# Side-chain preferences of a minibinder against MXAN_1729

The target is the UPF0386 protein MXAN_1729 from Myxococcus xanthus.

Target sequence: MNVSRKELRVLNVLAQGGRILKHKDENGRLTHVACVTPEGWQLSLCTLEVFQQLKRRKLISSVKGGPYLITRLGLQALCGSSKTR

Starting minibinder sequence: QILVIRNAADLLRAIHKDLEGRPVRVEFLGRLYRGRAAMERTGDDAWVAVRFDDDPEISLSVRVPRRLLQ

All structures and binding outcomes here are computed estimates, untested by experiment.

## The first strand and its adjoining loop

The first trial makes the swap Glu27Arg in the binder's first strand, where the glutamate lies near target Glu39 and forms a backbone hydrogen bond to target Trp41. When evaluated, the swap helps predicted binding. Arg27 keeps the hydrogen bond, and binder Glu57 gains a salt bridge with target Arg5. Relief of repulsion between two acids is the likely reason, and this variant becomes the incumbent, the best design so far.

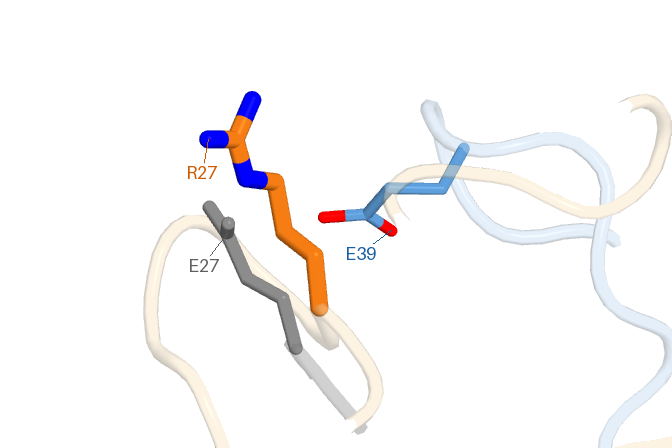
Glu27Arg beside target Glu39, with the old side chain in gray, the new one in orange and the target residue in blue. Only one of the repeated predictions is pictured each time, with dashes for its possible hydrogen bonds; the text goes by what most predictions agree on, which may be fewer bonds.

The next trial pairs Phe28Tyr with Ser59Val. Phe28 rests against target Val13, Thr37 and Leu43, while Ser59, in the fourth strand, makes backbone hydrogen bonds with target Ser44. Predicted affinity improves over the incumbent. Both positions keep these contacts, Val59 adds packing against Ser44, and binder Glu57 trades its Arg5 salt bridge for contact with target Lys6. This trial cannot apportion the credit, and both swaps are carried forward.

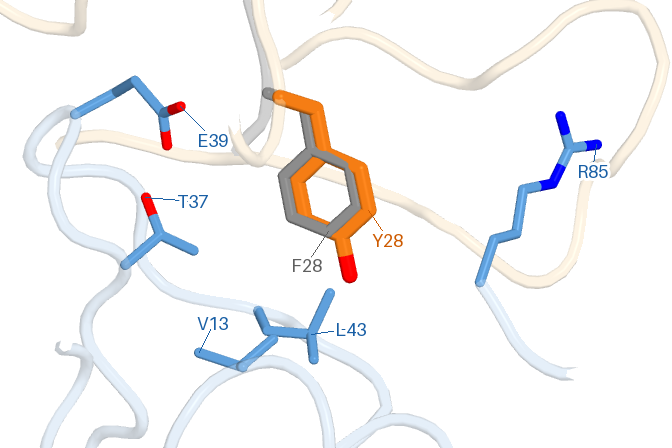
Phe28Tyr among target Val13, Thr37, Glu39, Leu43 and Arg85.

Leu29Gln and Trp47Asp are tried together. Leu29, in a loop, touches target Val13 and Gln16, and Trp47, in the third strand, lies against target Gln42. Put simply, the pair is expected to make the binder stick less tightly. Gln29 gains a hydrogen bond to target Asn12 but leaves Val13, Asp47 finds no stable partner, and binder Arg27 and Tyr28 also lose contacts. Lost nonpolar packing probably outweighs the new bond, though either swap could be responsible. Neither is kept.

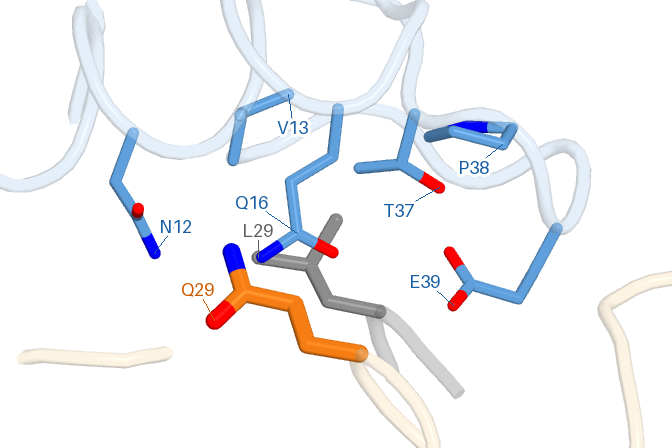
Leu29Gln with target Asn12, Val13, Gln16 and Thr37 through Glu39.

## The target's arginines and the cluster around its Trp41

Asp55Glu lengthens a binder loop residue that forms salt bridges with target Arg5, Arg9 and Arg85. The variant is predicted to bind about as well as the incumbent. Glu55 preserves these bridges and adds packing against Arg85, suggesting that either acid can reach the flexible arginines. Asp55 stays.

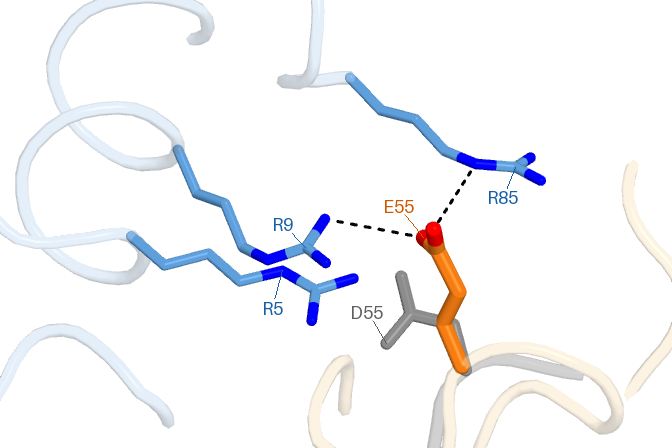
Asp55Glu with target Arg5, Arg9 and Arg85.

Leu11Ala shortens a residue in the binder's first helix that leans on target Trp41. Incorporating it is expected to boost affinity slightly. Ala11 still touches Trp41, binder Val62 now reaches that residue too, and binder Leu29 meets target Pro38, although binder Ser61 loses a hydrogen bond to target Gln42. The smaller side chain may let its neighbors settle around the tryptophan. The swap joins the incumbent.

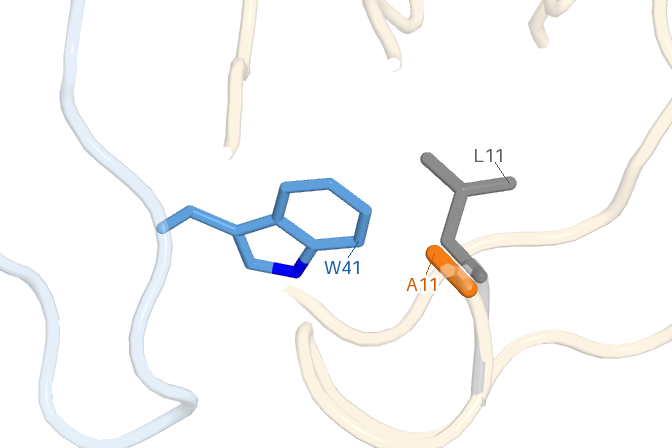
Leu11Ala beside target Trp41.

Ile5Phe alters a loop residue that also contacts target Trp41, and it comes with Tyr33His, at a second-strand position with no lasting target contact. Taken as a whole, the modeled variant may well bind as tightly as the incumbent. Phe5 lies against Trp41 and His33 remains unengaged, so the aromatic ring at position 5 seems to offer little beyond isoleucine. Neither swap is adopted.

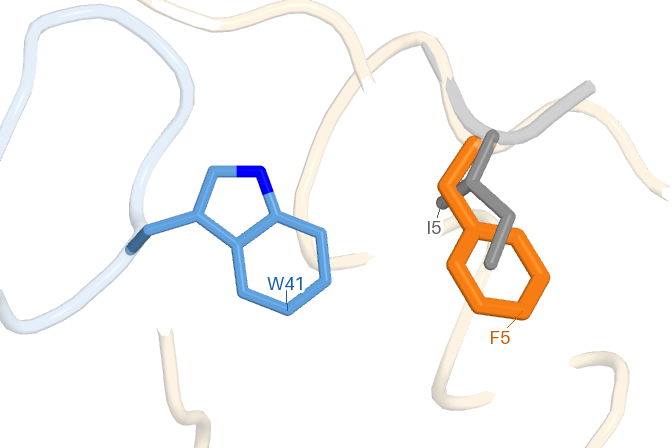
Ile5Phe beside target Trp41.

## Along the target's Thr37 to Ser44 segment

Tyr28Phe removes the hydroxyl from the binder ring that sits against target Val13, Thr37 and Leu43. Evaluated by itself, this reversal hurts predicted binding. Phe28 touches the same residues, so the contacts do not explain the loss. The result does isolate a preference for tyrosine, which probably contributes to the earlier paired gain, and Tyr28 stays.

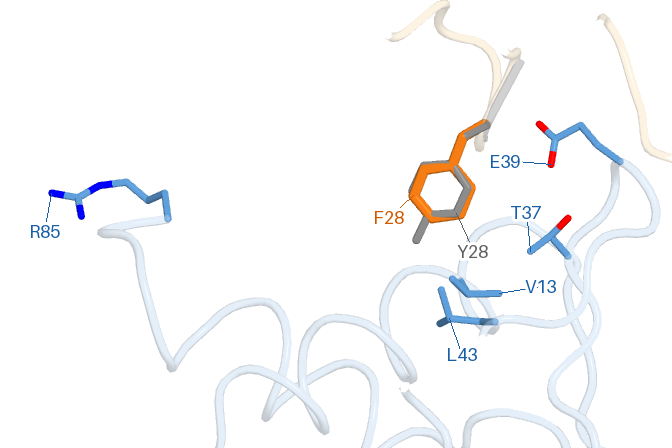
Tyr28Phe among target Val13, Thr37, Glu39, Leu43 and Arg85.

The following trial combines Asn7Leu and Ser61Leu. Asn7, in a loop, touches target Glu39, and Ser61, in the fourth strand, pairs its backbone with that of target Gln42. Computed affinity holds at the incumbent's level. Both contacts persist and Leu61 adds packing against target Ser44, but binder Ala11, Tyr28 and Leu29 lose touch with target Trp41, Leu43 and Pro38, respectively. Gains and losses may cancel, and both swaps are set aside.

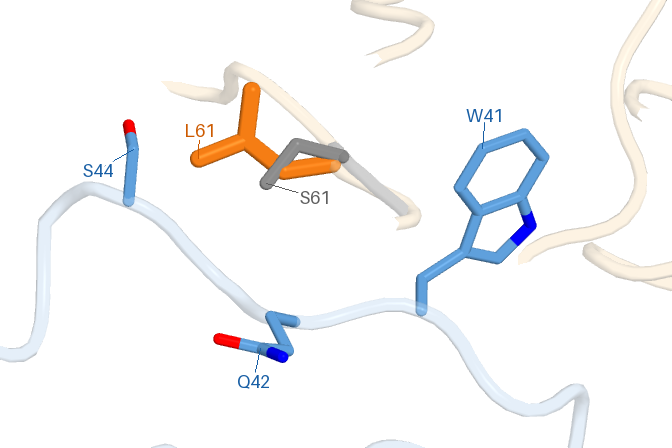
Ser61Leu with target Trp41, Gln42 and Ser44.

Asn7Arg replaces the same asparagine next to target Glu39 with a positive side chain. In plain terms, the binder is predicted to stick just as before. Arg7 only grazes target Glu39 and Trp41 and forms no salt bridge, which may be why the complementary charge brings no benefit. The incumbent is unchanged.

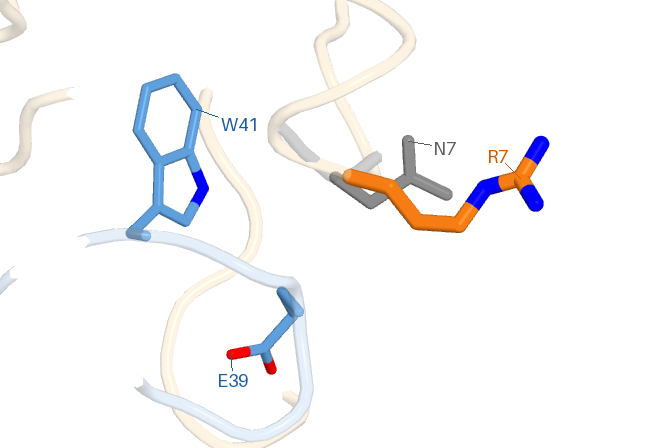
Asn7Arg near target Glu39 and Trp41.

Val59Thr puts a hydroxyl on the binder residue that packs against target Ser44 and bonds to it through the backbone. The variant binds about as well in the prediction. Thr59 gives up the packing but keeps the hydrogen bonds, suggesting that the backbone matters more here than the side chain. Val59 is retained.

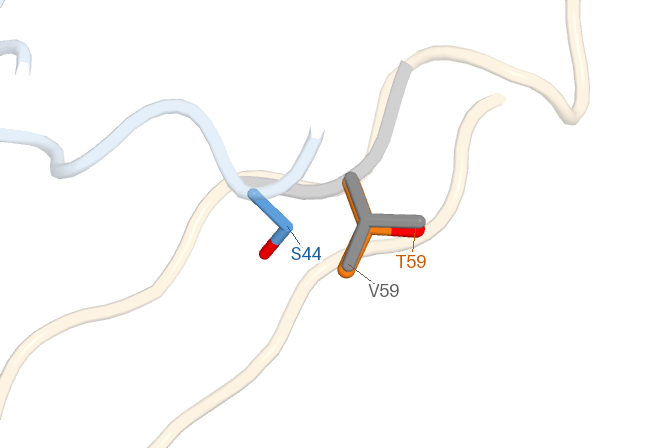
Val59Thr beside target Ser44.

## Binder loops at the margins of the interface

Ile15Ala trims a loop residue that has no consistent contact with the target. Incorporating it is not expected to alter affinity. Ala15 likewise has no partner, which probably explains the tolerance, although binder Asp55 picks up packing against target Arg85. The swap is not carried forward.

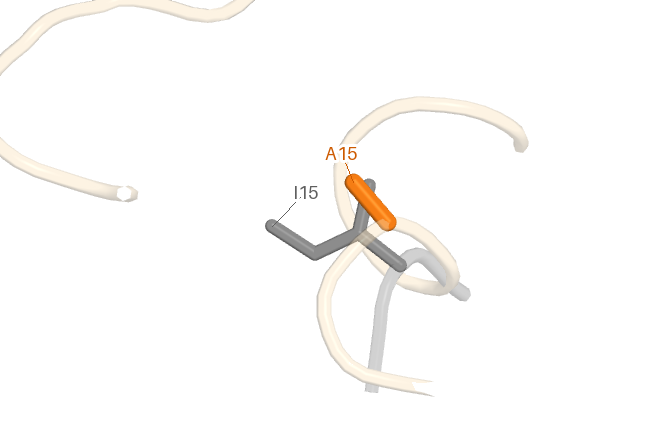
Ile15Ala, with no target residue close enough to be drawn.

Asp54Gln removes the charge from another loop residue lacking a steady target partner. Taken alone, the modeled variant may well bind as tightly as the incumbent. Gln54 makes no lasting contact either, so this charge appears dispensable despite adjoining the salt-bridging Asp55. The incumbent stands.

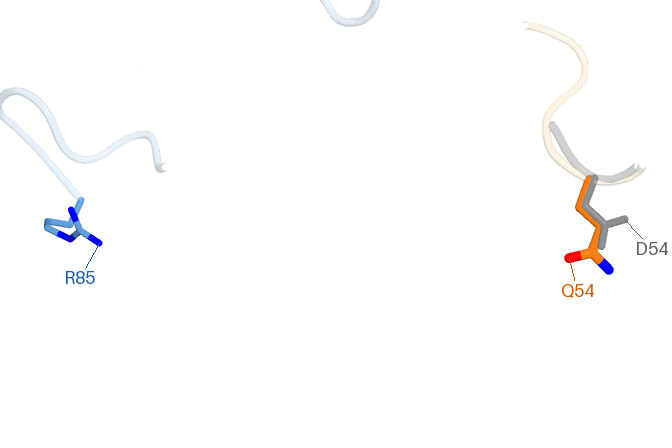
Asp54Gln with target Arg85.

## The fourth strand and the loop before it

Val62Ser changes a fourth-strand residue that rests on target Trp41. On evaluation, the swap hurts computed binding. Ser62 still touches the tryptophan, but binder Ile5 loses it, and target Glu39 loses both its contact with binder Asn7 and its backbone hydrogen bond with binder Ala8. A small polar group probably supports this nonpolar cluster poorly, loosening the binder's N-terminal segment. Val62 stays.

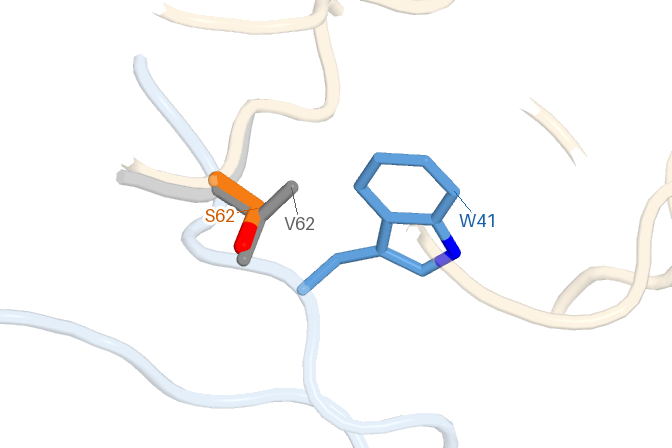
Val62Ser beside target Trp41.

Glu57Tyr replaces a loop glutamate that lies against target Lys6 and Leu45 and forms a salt bridge with target Arg9. Predicted affinity diminishes relative to the incumbent. Tyr57 merely brushes Leu45, and a neutral ring presumably cannot replace an acid beside this basic helix. The swap is discarded.

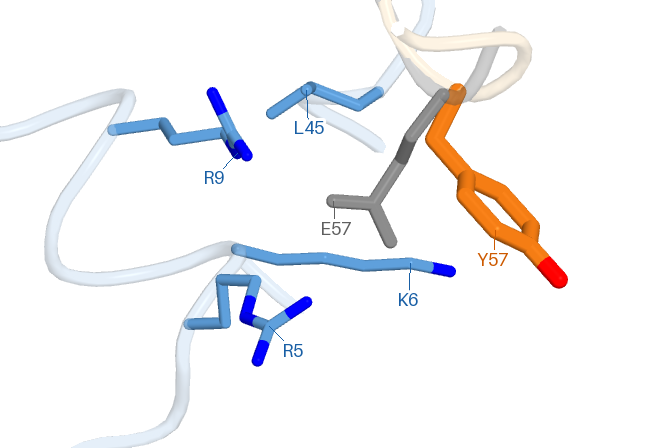
Glu57Tyr with target Arg5, Lys6, Arg9 and Leu45.

## The interface as a whole

The best design overall carries Glu27Arg, Phe28Tyr, Ser59Val and Leu11Ala. It ranks far above the start in predicted binding, and its interface is modeled with confidence.

Final sequence: QILVIRNAADALRAIHKDLEGRPVRVRYLGRLYRGRAAMERTGDDAWVAVRFDDDPEIVLSVRVPRRLLQ

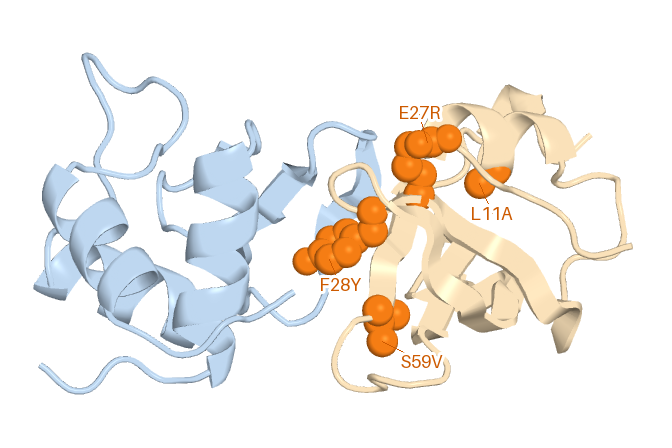
The whole final complex, with the target in pale blue, the binder in pale orange and the side chains that differ from the start as orange spheres.

The predictions favor a binder that surrounds target Trp41 with nonpolar side chains, here from positions 5, 8, 11, 26, 50, 60 and 62, with alanine slightly preferred to leucine at 11. Backbone hydrogen bonds from binder positions 8, 61 and 59 engage target Glu39, Gln42 and Ser44, and the latter two positions tolerate some side-chain variation. Tyrosine is preferred to phenylalanine at binder position 28, and acids at 55 and 57 complement target Arg5 and Arg9.

The predictions disfavor glutamate at binder position 27, where arginine fares better beside target Glu39, as well as serine at 62, tyrosine at 57, and the joint replacement of Leu29 and Trp47 with polar residues.